Mutational analysis of a nanobody against a HEPN domain-containing protein

The target was a HEPN domain-containing protein from Candidatus Brocadiales.

Target sequence: MIGKDFLTFAKTICRNDDEAARRTAVSRSYYALFHEVRSIVISAGIRIEKDASAHMKLVRYLKETGKGGIDDAKLVGKKLEDLREIRNAADYDLDDTAFNSKNTCALQYALAESSRNKLLSINNADLKRGLVAYARSVREY

Starting nanobody, numbered sequentially along the chain: QVQLVESGGGLVQAGGSLRLSCAASGFSIKDDVMYWYRQAPGKEREWVAAISNDGSITEYADSVKGRFTISRDNAKNTVYLQMNSLKPEDTAVYYCYVLDGGRYWGQGTQVTVSA

All structures and binding outcomes described here were computed, and none was measured.

1. The first design carried D31Q in CDR1 and scored far below the starting nanobody. The binder's Asp31 had packed against Leu75 of the target. Glutamine is longer and uncharged, and with it no reliable binding pose emerged. The loss of a packing contact alone would hardly explain so large an effect.

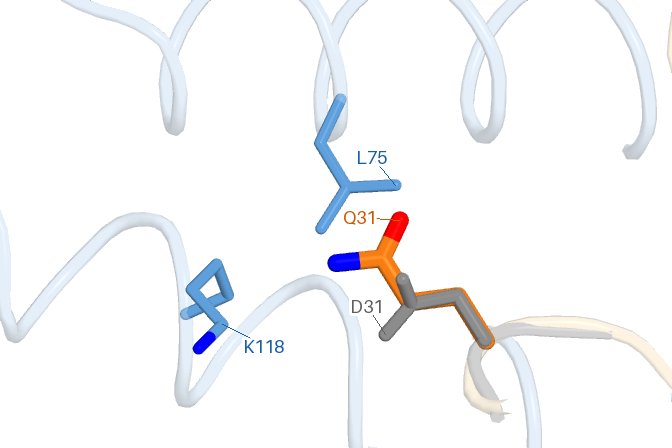
D31Q laid onto the earlier pose near target Leu75 and Lys118, with the old side chain in gray, the new one in orange and target residues in blue. Only one of the repeated predictions is pictured each time, with dashes for its possible hydrogen bonds; the text goes by what most predictions agree on, which may be fewer bonds.

2. With D31Y, D32Y and A50Y together, predicted affinity decreased sharply. In the binder, Asp31 had rested on target Leu75, Asp32 had formed a salt bridge with Lys79 while lying near the like-charged Asp82, and Ala50 in CDR2 had only grazed Leu107. The model could not place the variant with confidence. Lost charge and added aromatic bulk were both plausible causes, but no single tyrosine could be blamed.

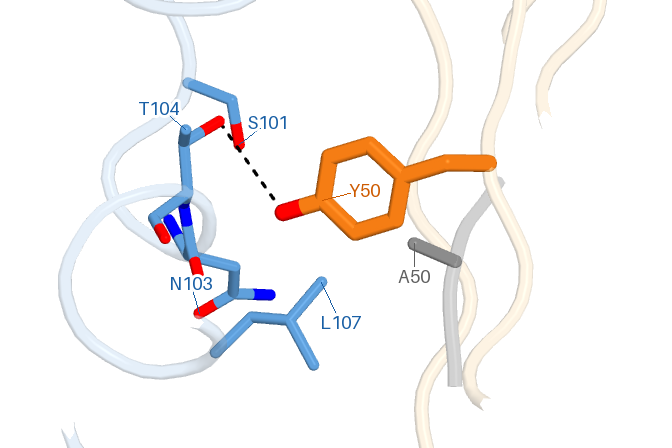
A50Y with target Ser101, Asn103, Thr104 and Leu107.

3. I57Y, in CDR2, came out far behind the starting nanobody in the prediction. The binder's Ile57 had packed on Ala106 and Leu107, a nonpolar patch of target helix, whereas the tyrosine variant had no dependable pose. The patch may suit a compact aliphatic side chain better than a large ring.

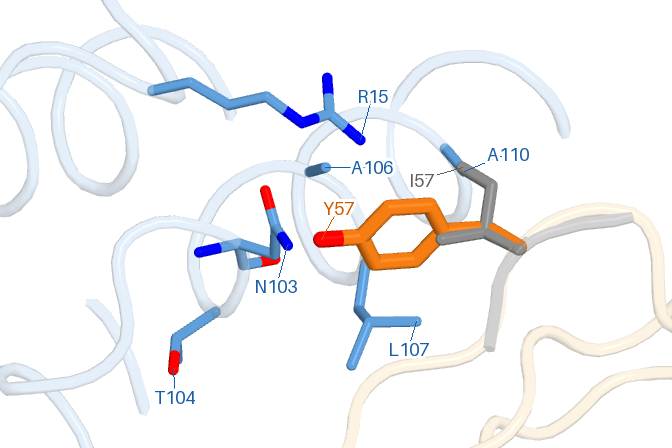
I57Y laid onto the earlier pose near target Ala106, Leu107 and Ala110.

4. N53H, also in CDR2, scored above the starting nanobody and became the current lead. Asn53 had hydrogen-bonded to target Ser114, but His53 packed on Leu75, and the pose shifted. The binder's Asp31 gained packing on Lys78, Asp32 exchanged its salt bridge with Lys79 for one with Lys78, and Val33 moved from Leu107 to Leu111. Framework Trp47 lost its contact with target Ser101. The imidazole ring offers a leucine more surface than an amide does, although the gain may equally have come from the wider rearrangement.

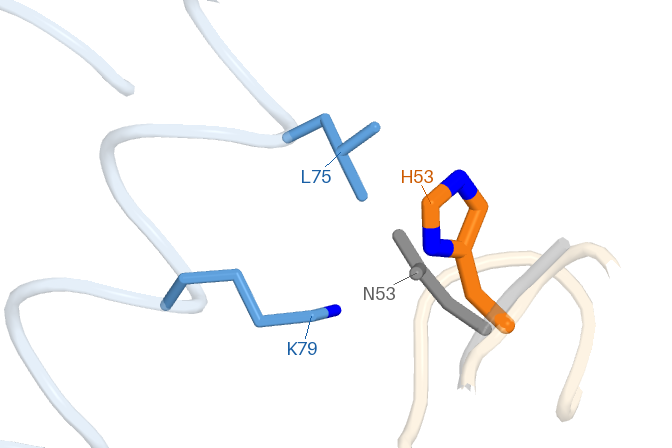
N53H with target Leu75 and Lys79, the old binder laid onto the new pose.

5. Predicted affinity increased with L99M in CDR3, and this mutation joined His53 in the current lead. Met99 packed on the same target residues as Leu99 had: Asp82, Glu85 and Ile86. The contacts therefore did not explain the gain. Possibly the flexible, unbranched methionine fitted more closely against the isoleucine and the aliphatic portions of the two acids.

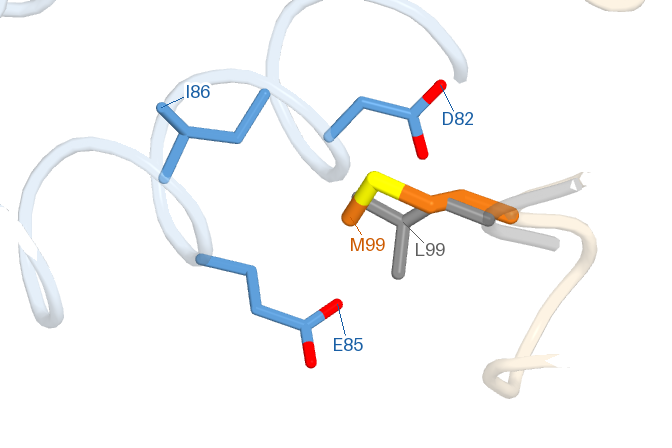
L99M with target Asp82, Glu85 and Ile86.

6. D31Q, now made in the His53 and Met99 background, scored far below the current lead. Here the binder's Asp31 had formed a salt bridge with target Lys74 as well as packing on Leu75 and Lys78. Glutamine could not supply that charge pairing, and no trustworthy pose was found. The salt bridge was unlikely to be the whole explanation, since the same mutation had fared as poorly in design 1 without one to lose.

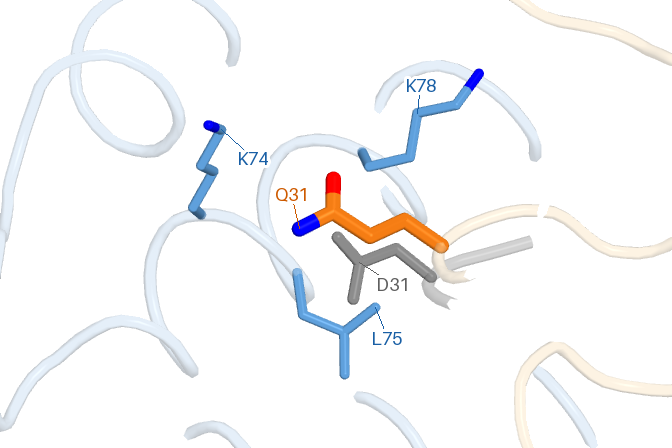
D31Q with target Lys74, Leu75 and Lys78.

7. The combination of S52D, E59D and R103K came out far behind in the prediction. Binder position 52 exchanged a marginal contact with target Leu111 for equally faint ones with Leu107 and Ala110, placing a charge near nonpolar surface. Glu59 had formed a salt bridge with target Arg15 and packed on Asn103 and Leu107. The shorter Asp59 kept only Asn103 of these partners, hydrogen-bonding to it and to Ser101. In CDR3, the binder's Arg103 had paired with Glu85, which Lys103 scarcely reached.

The pose also moved. The binder's Asp31 lost Lys74 and Lys78, Asp32 returned to Lys79, Ile57 gained packing on Leu107, and the Gly101 backbone hydrogen-bonded to Asp82. The lost salt bridges may have outweighed these gains, but the mutations' separate effects were unresolved.

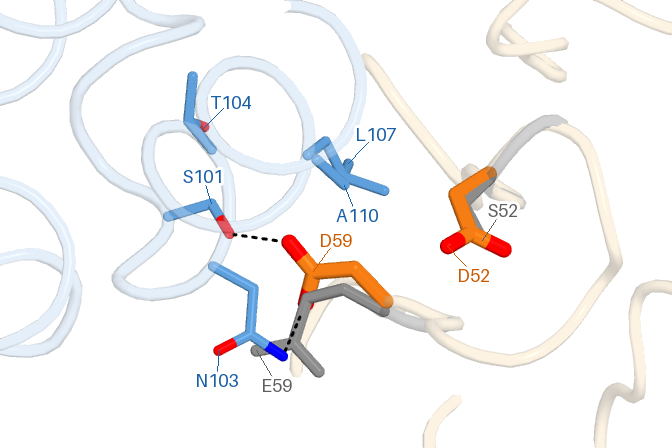
E59D and S52D with target Ser101, Asn103, Leu107 and Ala110, the old binder laid onto the new pose.

8. A large decrease in predicted affinity followed D31T, S52T and I57R. The binder's Asp31 had engaged target Lys74, Leu75 and Lys78, Ser52 had brushed Leu111, and Ile57 had packed on Ala110 and Leu111. The variant's placement was too uncertain to assign new contacts. A long, charged arginine seemed a poor match for the nonpolar patch, although either threonine could also have contributed.

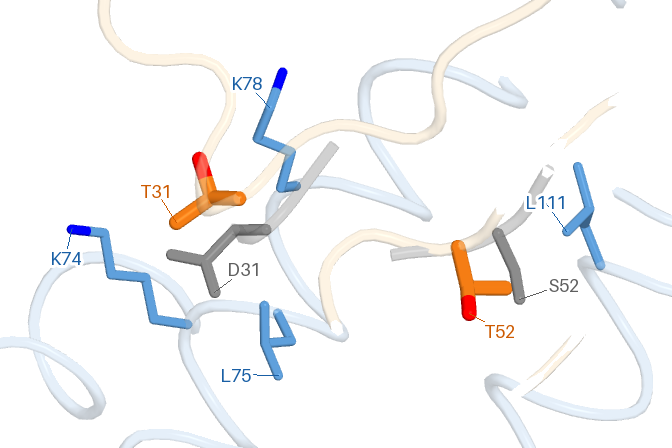
D31T and S52T with target Lys74, Leu75, Lys78 and Leu111.

9. I57F alone scored far below the current lead. Replacing the isoleucine that lay on target Ala110 and Leu111 left the nanobody without a credible pose. Phenylalanine lacks the hydroxyl of the tyrosine in design 3 yet fared similarly, which suggested that hydrophobicity was insufficient here and that size or shape mattered too.

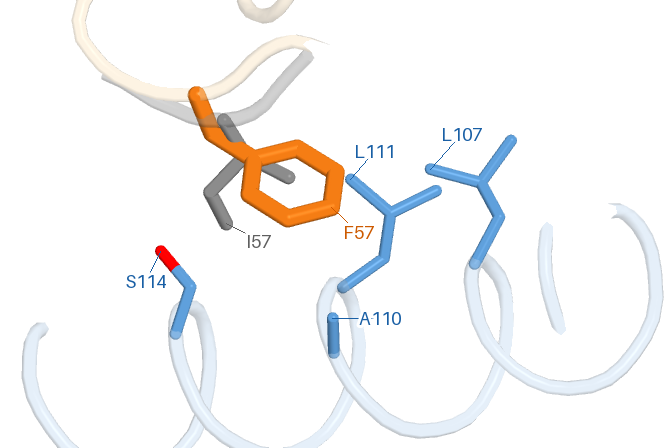
I57F with target Leu107, Ala110, Leu111 and Ser114.

10. D32E left predicted affinity essentially unchanged, and the current lead was retained. Like Asp32, the binder's Glu32 formed a salt bridge with target Lys78, but its longer side chain also brought negative charge close to Asp82. The position evidently tolerated the extra methylene without profiting from it.

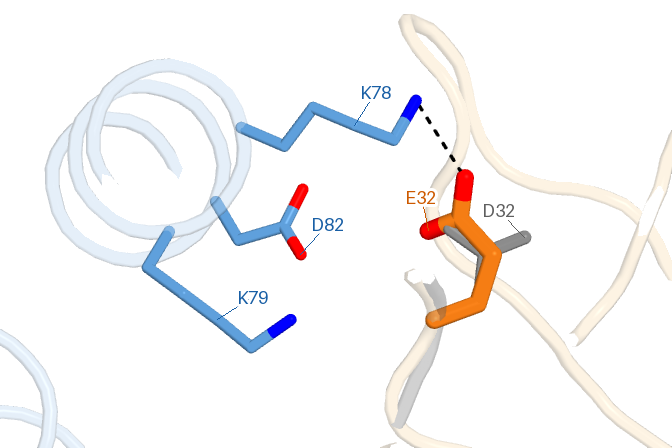
D32E with target Lys78, Lys79 and Asp82.

11. When D32E was combined with Y35H and E59N, the design fell far behind in the prediction. The binder's Asp32 had paired with target Lys78, Tyr35 had hydrogen-bonded to Gln108, and Glu59 had bridged to Arg15 while packing on Asn103 and Leu107. No convincing pose remained. Because D32E had been neutral alone, suspicion fell on the shorter ring at 35, the shorter and uncharged side chain at 59, or their combination.

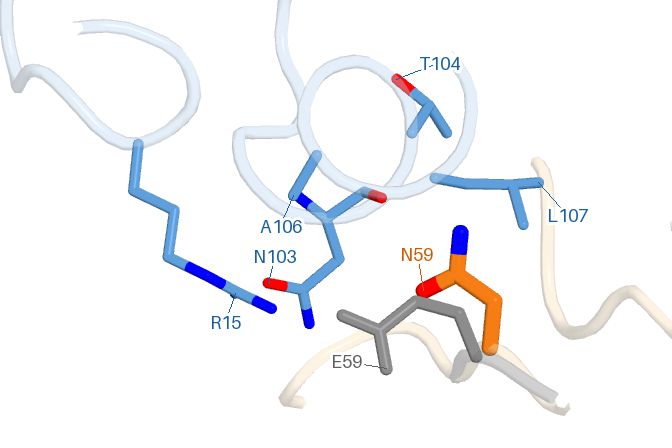
E59N laid onto the earlier pose near target Arg15, Asn103 and Leu107.

12. D31Q, D32N and R103K together scored above the current lead, and all three were carried forward. The binder's Gln31 gave up the salt bridge to target Lys74, but hydrogen-bonded to the backbone of Asp71 and packed on Lys74, Leu75 and Lys78. Asn32 held Lys78 through a hydrogen bond in place of a salt bridge. Lys103 made no persistent contact, so the binder's former pairing of Arg103 with Glu85 was lost.

Since D31Q alone had twice been strongly unfavorable, its effect apparently depended on one or both companion mutations. Neutral amides may have suited a helix that mixes lysines with acidic residues, but no individual mutation could be credited.

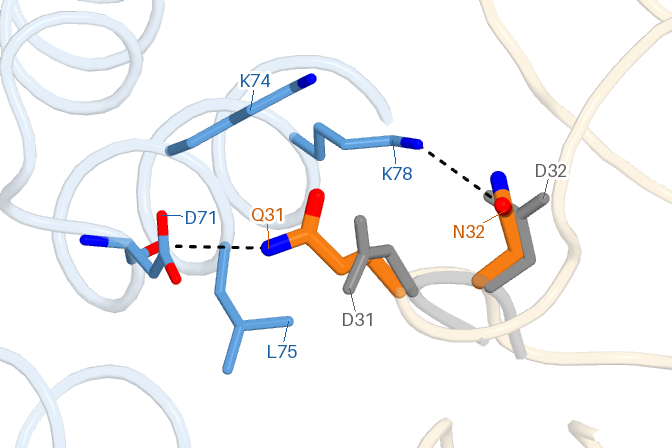
D31Q and D32N with target Asp71, Lys74, Leu75 and Lys78.

13. Predicted affinity decreased with E59D alone. The binder's Asp59 lost the salt bridge to target Arg15 and the packing on Leu107. It still packed on Asn103, and it hydrogen-bonded to Ser101 and the backbone of Thr104. As the pose shifted, Gln31 lost Asp71 and Lys78, Asn32 switched from Lys78 to Lys79, and His53 gained packing on Ala110 and Ser114. With the charge unchanged, the result suggested that glutamate's reach mattered, both locally and for the seating of CDR1.

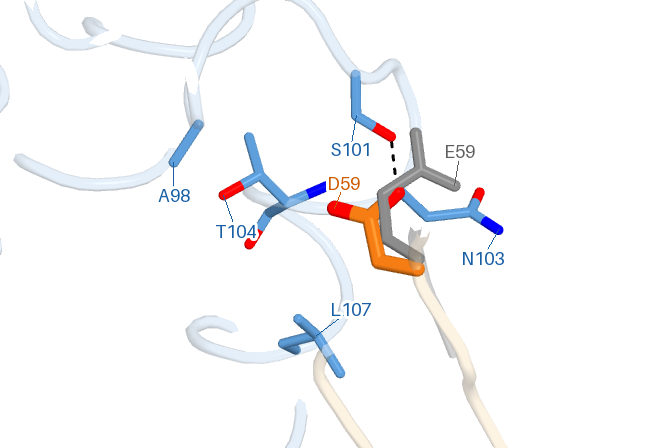
E59D with target Ser101, Asn103, Thr104 and Leu107, the old binder laid onto the new pose.

14. A design bearing Q31Y, I57K and E59L scored far below the current lead. It replaced the binder's Gln31, with its bond to the target's Asp71 backbone, Ile57, which packed on Ala110, and Glu59, the partner of Arg15. The model settled on no firm pose. Lysine brought charge to a nonpolar site, leucine could not pair with arginine, and tyrosine added bulk, so any of them might have been responsible.

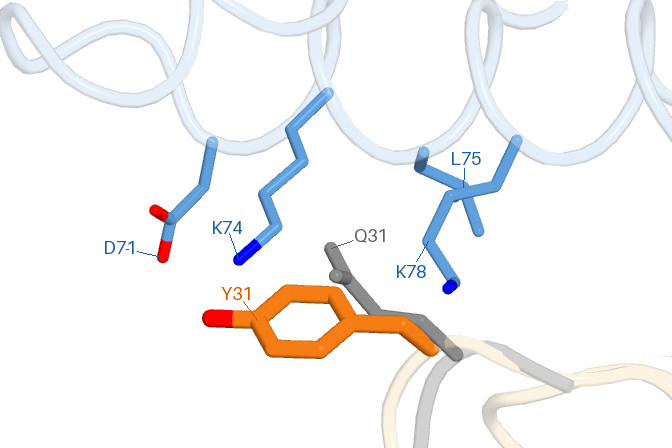
Q31Y with target Asp71, Lys74, Leu75 and Lys78.

15. A50L came out far behind the current lead in the prediction. The binder's Ala50 had packed on target Leu107, and the leucine variant could not be reliably positioned. A methyl group probably filled the available space, an inference consistent with the result for the design containing A50Y.

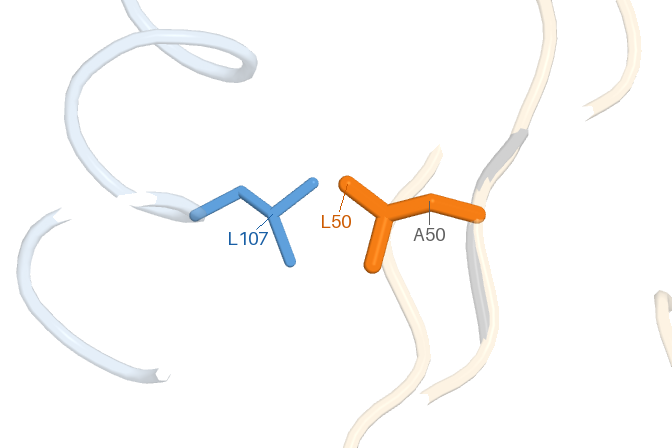
A50L laid onto the earlier pose beside target Leu107.

Design 12 was the best overall. It carried D31Q, D32N, N53H, L99M and R103K, scored far above the starting nanobody, and had a confidently predicted interface.

Final sequence: QVQLVESGGGLVQAGGSLRLSCAASGFSIKQNVMYWYRQAPGKEREWVAAISHDGSITEYADSVKGRFTISRDNAKNTVYLQMNSLKPEDTAVYYCYVMDGGKYWGQGTQVTVSA

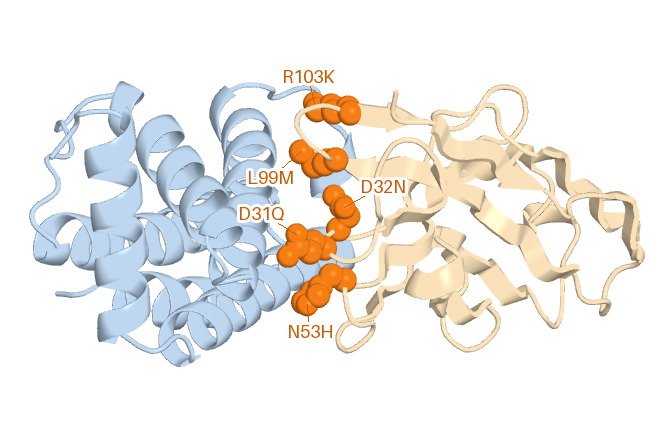
The final complex, with the target in pale blue, the binder in pale orange and side chains that differ from the start as orange spheres.

Against this target, the predictions favored a binder that combined close packing with well-placed polar groups. Along the target helix from Asp71 to Ile86, binder Gln31 and Asn32 supplied hydrogen bonds, His53 covered Leu75, Asp100 paired with Lys78, and Met99 lay across Asp82, Glu85 and Ile86. The two amides were favored only as a set with Lys103. On the target's Leu107, Ala110 and Leu111, the preferred binder residues were small or aliphatic: Ala50, Ile57 and Val33. Position 59 was best served by a glutamate long enough to reach target Arg15, while framework Trp47, Tyr60 and Asp62 engaged target Asn103.

The predictions argued against enlarging binder position 50, placing an aromatic ring at 57, shortening Glu59, or introducing Gln31 on its own. Positive charge at 57 and tyrosine at 31 also appeared unfavorable, although these were examined only alongside other mutations.